# Shaping a helical minibinder against a factor H-related protein

A phenylalanine flanked by aspartates marks this site on Complement factor H-related protein 1-like, from Archelosauria. Nearby lie a proline-glycine loop and a run of arginines leading into a short strand.

The target sequence is: MTLLRFILIQIPLAYSSQKAVQTCEEPPDVDFGDIISGGKSEYVESDRVQYHCNPGYMLAGSEWISCNGSWTPPPKCLAPCTITKEQLEDKNIFLDSNRRRTILIPSAQTIEFSCSNGYKLTTPFVRTCVDGHIHFPLCISGKNELT

The 93-residue starting binder is: DALRDMLEDARDLFKEGELEEAYPYMYVAASKAVRREDFDLVEEMIKFLRKYGDSKELVEKLSGILEYGRALFKGQAERYRARYRRLRRHFRR

This is the structural model for those sequences.
Amino acid sequence: MTLLRFILIQIPLAYSSQKAVQTCEEPPDVDFGDIISGGKSEYVESDRVQYHCNPGYMLAGSEWISCNGSWTPPPKCLAPCTITKEQLEDKNIFLDSNRRRTILIPSAQTIEFSCSNGYKLTTPFVRTCVDGHIHFPLCISGKNELT
Amino acid sequence: DALRDMLEDARDLFKEGELEEAYPYMYVAASKAVRREDFDLVEEMIKFLRKYGDSKELVEKLSGILEYGRALFKGQAERYRARYRRLRRHFRR
């Protein structure tokens, strides 16, 4: 009875005293972003780093990652959409650009298009920017005349 | 050209004092320019910024984008990336 209890107690103590410290490599690079907090020369279990995206880029995922033998997944910095006056003119689309030559739409943001005078919308006119890509609506000539 | 139009928009915004609105234009234009290997355009952006006071941090960041783009073109991006990560940690503020 008593001997068995001593054996069980000693086994857990010996096992628990040999814990190895886990380390992580350098945190992953994130295109169009940087680490703003938690940067070190060496990383151990439970260390965290925080990412920030460059101006114009939208953070997707977790801004913090943790060292748990390896890094948890880093975020992405999603690209904005650029819309030029040439693109709008070529597609007969009107968009109030507030006198800018280009319109910069952050990722995940929506924009409402309309057609230039004399053209009609044939598709949804509210569109969303997704990582630098946006679909323009279709504006077709309203030249079917009238009475 | 779309990237030159973005540069002109950023210049107008800087002259109007709209720095927060100008920064996305500059960063996105510089990033797109290096991807098409238009390093001269990024140098033009940096030259403009050096004429404006209080642009030192932005000049350093755009210079980093330019150096990374040049290294990528020459197949040296991994060595530069490791050095740049160390500099970014000490530059964080």

Every structure here is computed, and each effect reflects how a model rates the interface, with nothing measured. Each step alters the best design so far, and its substitutions are carried forward only if predicted binding improves.

## The helical faces and the rim

Step 1 is V28I+R85Y. Binder V28 rests against target Y57, P80 and L104, while R85 forms a salt bridge with target D29. Predicted binding is essentially unchanged. The pose shifts, I28 keeps Y57 and P80 but leaves L104, and Y85 only grazes D29. New contacts from binder Y27 to target N54 and Y57 may offset the losses.

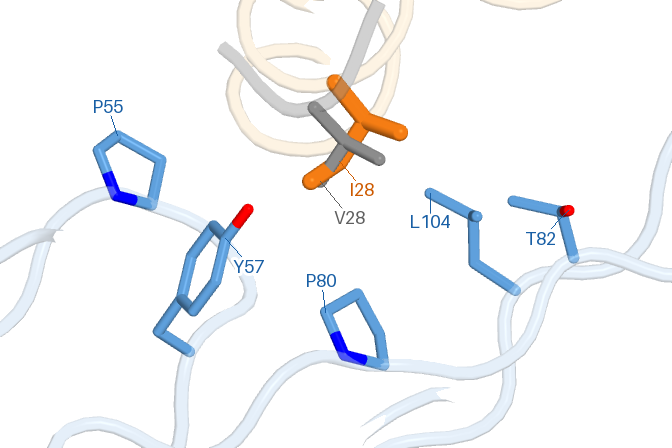
V28I near target Y57, P80 and L104, with the old side chain gray, the new one orange and target residues blue. Dashes in these pictures mark polar contacts in a single prediction; the description keeps to bonds found in a majority of the models.

In step 2, Y84F+R85V, the binder gives up a tyrosine that skims target D34 and, again, the arginine paired with D29. The result is neither a better nor a poorer predicted binder. F84 and V85 make only glancing contact, so the bridge from position 85 appears dispensable.

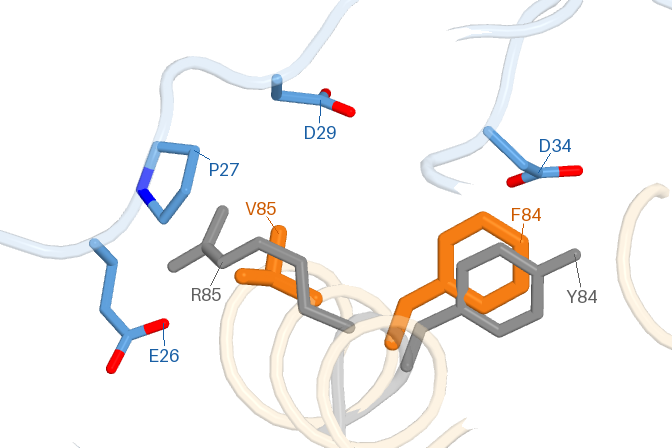
Y84F and R85V near target D29 and D34.

Step 3, D12Y+R92Y, replaces an aspartate paired with target R101 and an arginine lying against target I35. The prediction hardly moves. Y12 brushes target R99, and Y92 settles on target I36. Binder D9 and E16 lose their bridges to the target arginines, but D5 and E21 form new ones, suggesting that neighboring acids can substitute for one another.

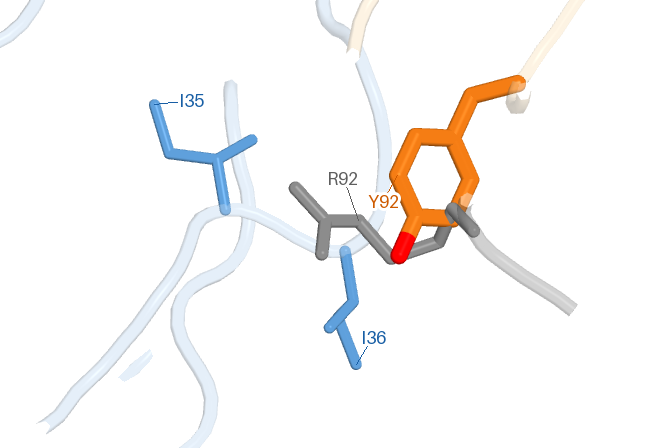
R92Y beside target I35 and I36, with the old binder overlaid on the new pose.

Step 4 tries P24K+K32R. Binder P24 sits on target P55 and G56, and binder K32 scarcely reaches target T82. Predicted binding stays level. K24 covers the same loop, and R32 hydrogen-bonds to T82 and the backbone of target P80. Added hydrogen bonds need not bring a gain, perhaps because exposed polar groups already have water as a partner.

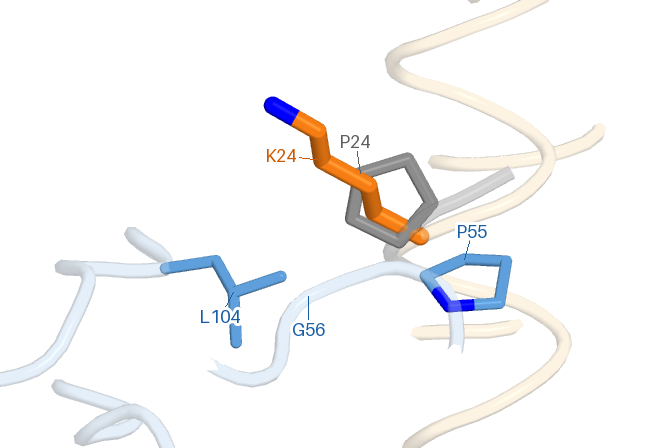
P24K beside target P55, G56 and L104.

## Around the target's phenylalanine and strand

Step 5 is S31V+H90N. Binder S31 touches target F32, while H90 has no consistent partner. This design is a far better predicted binder and becomes the best design so far. V31 lies against the F32 ring, and N90 contacts target D31 and F32, hydrogen-bonding to the F32 backbone. Binder Y27 and K61 also gain contacts around target N54. Valine plausibly suits an aromatic surface better than serine, and asparagine's amide suits an exposed backbone, but their contributions cannot be separated.

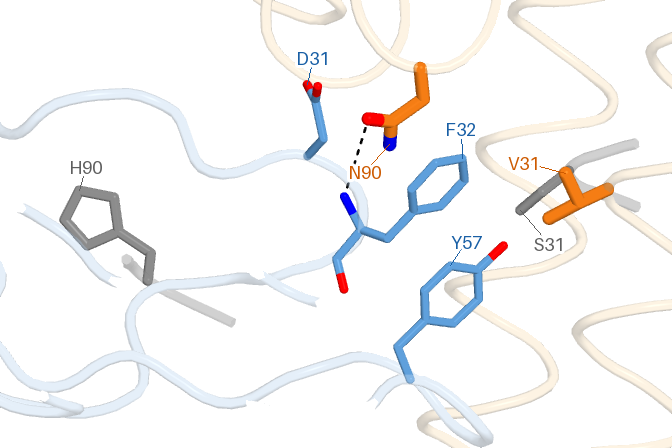
S31V and H90N around target D31, F32 and Y57.

Step 6 brings E21D+Y25W. Binder E21 barely reaches target R100; Y25 lies on target T102 and L104 and hydrogen-bonds to the T102 backbone. The pair is predicted to impair binding. D21 loses touch, while W25 contacts target I103 and L104 and bonds to T102 without the former backbone link. Tyrosine's hydroxyl may fit the strand edge better, although the shortened acid could contribute.

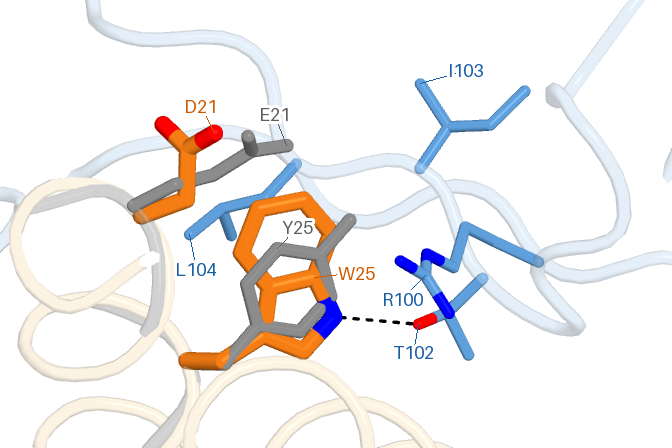
E21D and Y25W near target R100, T102, I103 and L104.

In step 7, V28A+K61Q, the binder loses a valine resting on target P80 and L104, and a lysine that bridges to target D34 and bonds to N54. A much poorer predicted binder results. A28 makes no lasting contact, Q61 keeps only the N54 hydrogen bond, and binder V31 comes off target F32. Since isoleucine was tolerated at 28, lost hydrophobic bulk is a likely cause, though the lost charge may add to it.

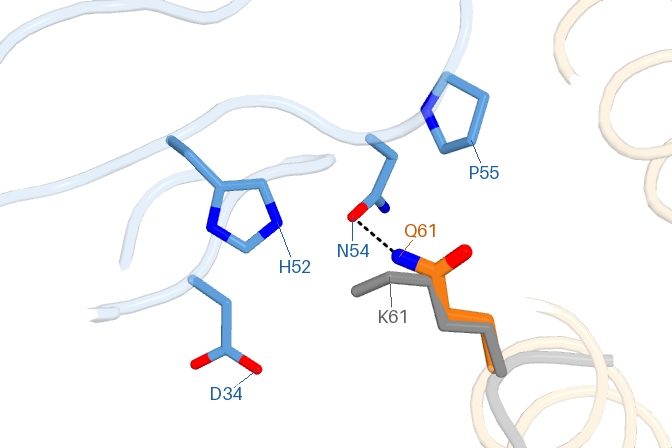
K61Q near target D34, N54 and P55.

## The acidic stretch and the proline loop

Step 8 is L58Y+R86Y. Binder L58 grazes target P55, and R86 lies against target D29 while bridging to D34. Predicted binding is impaired. Y58 gains a firmer contact with P55, but Y86 has no steady partner and binder K61 no longer packs against target N54. Removing a positive charge from this acidic stretch may be costly, as may crowding the loop.

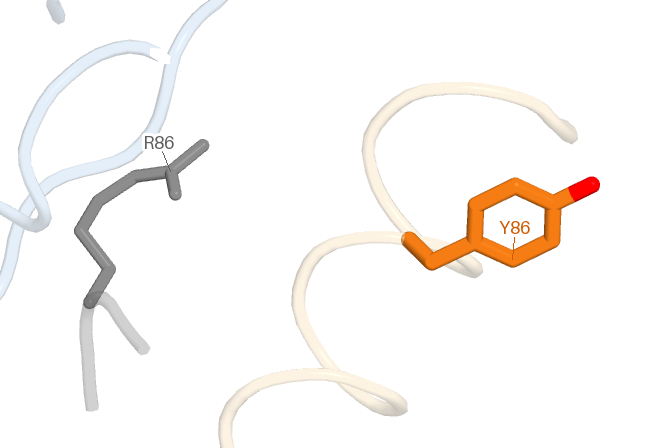
R86Y with the old binder overlaid on the new pose, and no target residue close enough to draw.

Step 9, L72K+R86K, changes a leucine with no regular target contact and that same arginine beside target D29 and D34. The substitutions are predicted to improve binding, and both join the best design so far. K72 stays off the target, K86 keeps the D29 contact without the D34 bridge, and binder A2 now touches target T84. Lysine preserves the charge at 86, but the contacts do not really explain the gain.

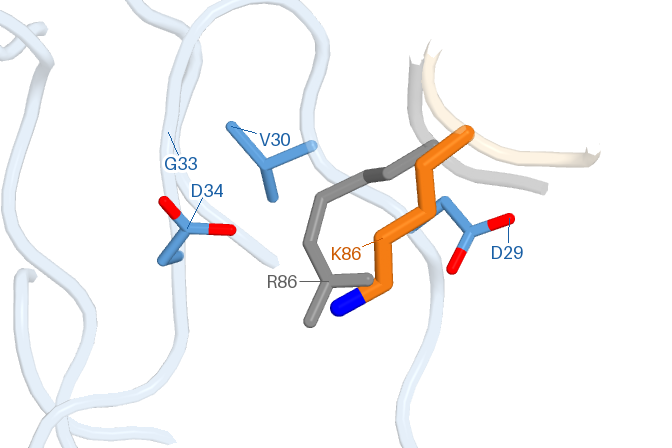
R86K beside target D29, V30, G33 and D34.

Step 10 combines L58Y+K86N, replacing the leucine at the edge of target P55 and the lysine on D29. This is a far poorer predicted binder. Y58 again meets P55, and N86 hydrogen-bonds to the backbone of target V30 and G33, while the binder loses its contacts from A2 to target T84 and from V28 to P80. As in step 8, a ring at 58 accompanies a neutral residue at 86, so either could be responsible.

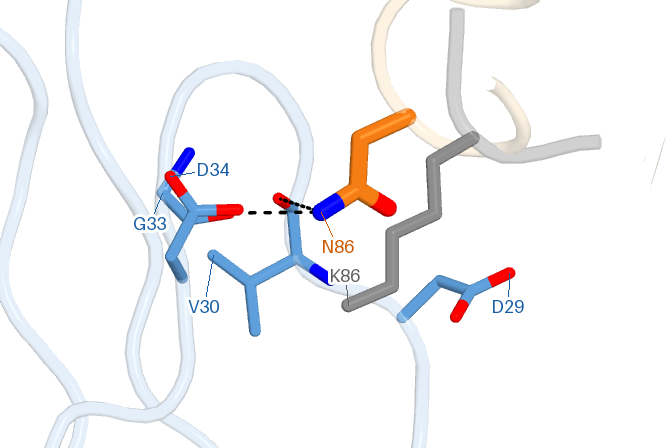
K86N beside target D29, V30, G33 and D34.

Step 11 is E8Q+L58A. Binder E8 lies along target R101, and L58 only skims target P55. The pair is predicted to impair binding severely. Q8 still touches R101, but A58 loses contact, the pose shifts, and binder Y27 loses its hold on target F32, N54 and Y57. Leucine may support the surrounding interface despite touching little itself, which would also fit the tyrosine results. Neutralizing E8 beside an arginine remains another explanation.

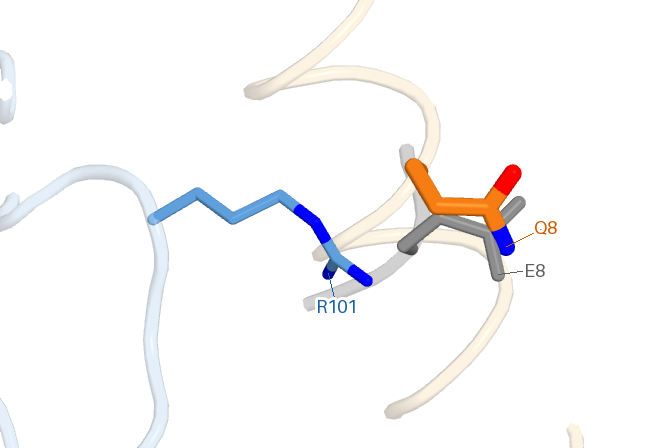
E8Q beside target R101.

In step 12, Y23M+K61Q, the binder changes a tyrosine on target P55 and the lysine that engages target D34, N54 and P55. Predicted binding holds steady. M23 takes over the proline contact, while Q61 only brushes its neighbors. Unless methionine compensates, the lysine's polar contacts are expendable, which points toward V28A as the main problem in step 7.

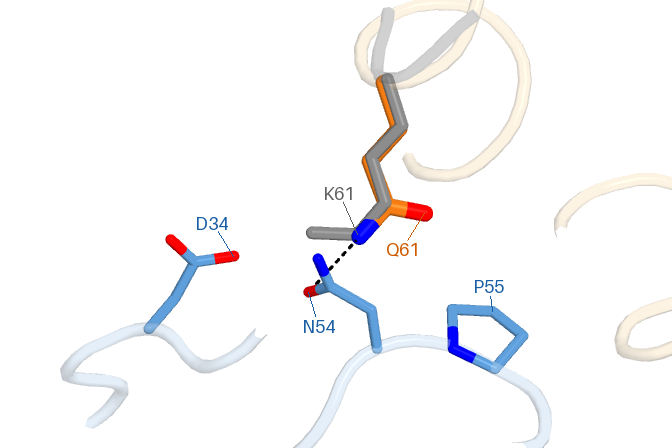
K61Q near target D34, N54 and P55.

Step 13 pairs M6N+K61Q. Binder M6 lies across target T82 and T102, and K61 has the partners just described. The design is a poorer predicted binder. N6 and Q61 barely reach the target, and new hydrogen bonds from binder Y25 and K32 do not rescue it. Given step 12, M6N is the likelier cause: a short amide cannot cover the threonines as methionine's long, nonpolar chain does.

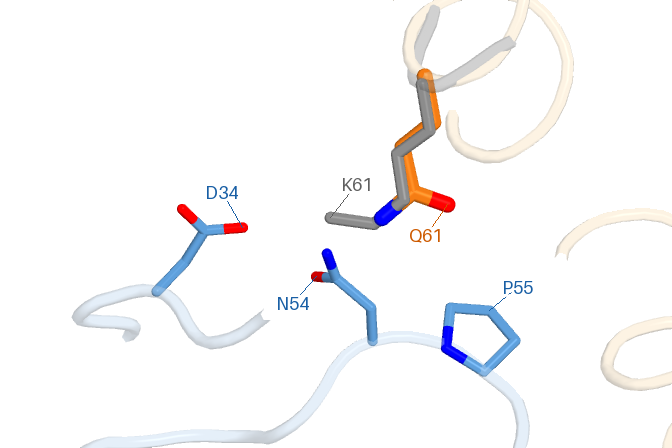
K61Q with target D34, N54 and P55.

## Between the proline loop and the phenylalanine

Step 14 is Y23V+N90W. Binder Y23 rests on target P55, and N90 touches target F32 and bonds to its backbone. These substitutions are predicted to impair binding. V23 still reaches P55, and W90 lies against target D31 and F32 without the hydrogen bond; binder Y25 also stops packing on target T102. A large ring may be a poor exchange for a well-placed amide, though the smaller residue at 23 could matter too.

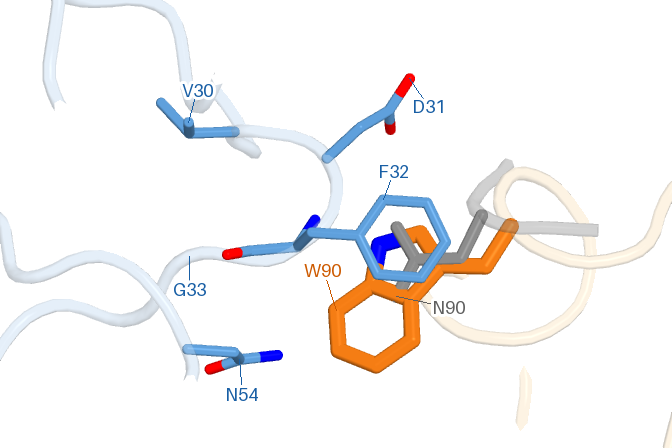
N90W beside target D31, F32 and G33.

Step 15, D5E+P24I, alters an aspartate against target R101 and the proline on target P55 and G56. There is no appreciable change in predicted binding. E5 and I24 keep the same partners. Binder Y23 and K61 ease off P55 while M6 gains target L104, so this region seems to absorb small rearrangements.

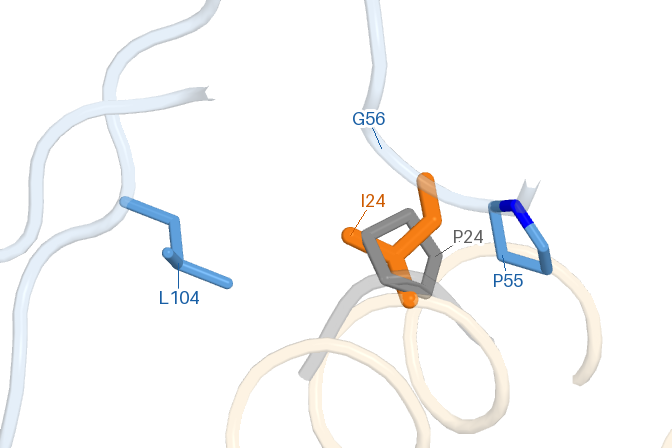
P24I beside target P55, G56 and L104.

Step 16 tries P24I+N90F, changing that proline along with the asparagine bonded to the target F32 backbone. The outcome is a poorer predicted binder. I24 stays on the loop, F90 finds no stable contact, and binder V28 leaves target L104. Because P24I was tolerated in step 15, the loss of asparagine is the probable cause, in agreement with step 14.

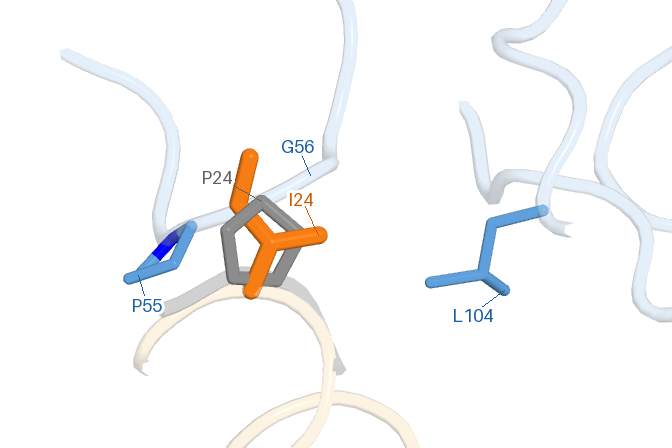
P24I with target P55, G56 and L104.

Step 17 is P24L+V31Q. Binder P24 covers target P55 and G56, and V31 touches the target F32 ring. Predicted binding is greatly impaired. In a shifted pose, L24 meets target P55 and L104, while Q31 reaches F32, N54 and Y57. Q31 hydrogen-bonds to N54, and binder Y27 loses its own bond there. Position 24 has accepted other residues, so the long, polar glutamine is the stronger suspect, though leucine is untested alone.

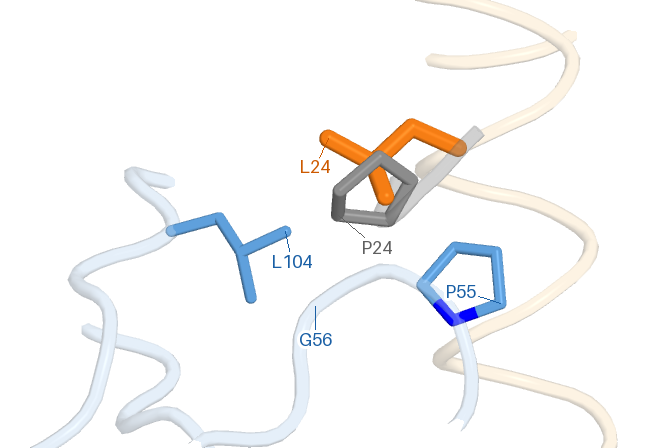
P24L beside target P55, G56 and L104.

Step 18, D5S+P24K, revisits the binder's aspartate on target R101 and its proline on target P55 and G56. The design is a comparable predicted binder. S5 and K24 retain those contacts, although binder A2 leaves target T84, and Y23 and K61 leave P55. Neither the charge at 5 nor the ring at 24 appears essential.

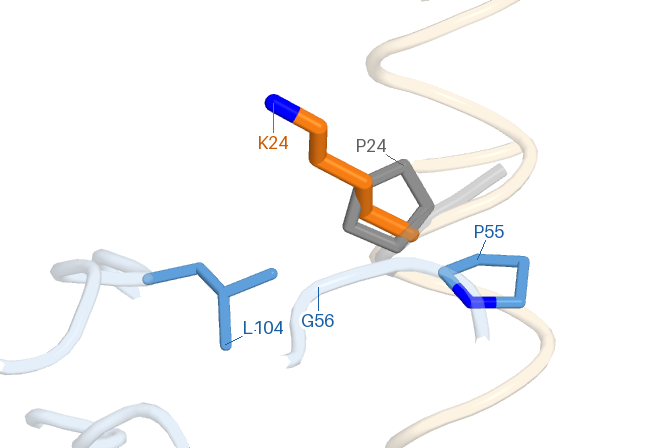
P24K with target P55, G56 and L104.

## What this target wants from a binder

The best design overall comes from step 9 and carries S31V+H90N+L72K+R86K. It is a far better predicted binder than the start, with a confidently modelled interface.

Its sequence is: DALRDMLEDARDLFKEGELEEAYPYMYVAAVKAVRREDFDLVEEMIKFLRKYGDSKELVEKLSGILEYGRAKFKGQAERYRARYRKLRRNFRR

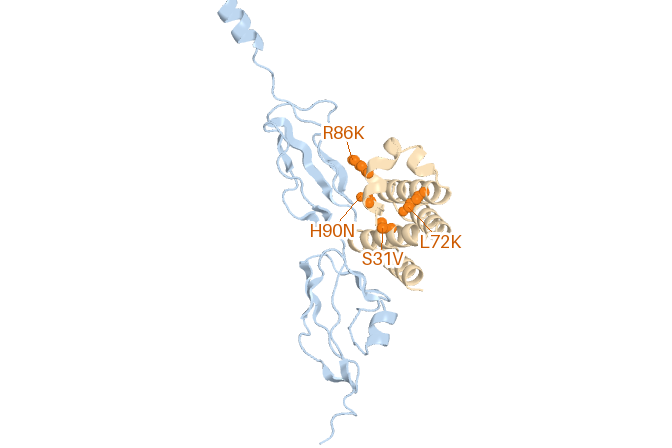
The whole final complex, with the target pale blue, the binder pale orange and side chains that differ from the start as orange spheres.

Because substitutions came in pairs, preferences at single positions are inferences. The predictions chiefly favor enclosing target F32, with a compact hydrophobic residue at binder position 31 against the ring and asparagine at 90 bonded to the backbone. Binder Y27, never varied, links this patch to target N54, P55 and Y57.

Along the strand side, they favor valine or a similar branched residue at binder position 28 against target P80 and L104, methionine at 6 over target T82 and T102, and tyrosine at 25 bonded to the T102 backbone. Leucine is preferred at 58, despite its faint contact.

At the rim, the favored design sets acidic binder residues, including D9, against target R100 and R101, and basic ones against target D29, D31 and D34, notably lysine at 86. Individual salt bridges often seem replaceable, and binder positions 5, 24 and 85 tolerate variety.

The predictions argue against shrinking binder positions 6 or 28, placing a long polar residue at 31, putting large aromatics at 90, enlarging or trimming 58, and removing the charge at 86. Extra contacts seem to offer little when they come at the expense of the existing fit.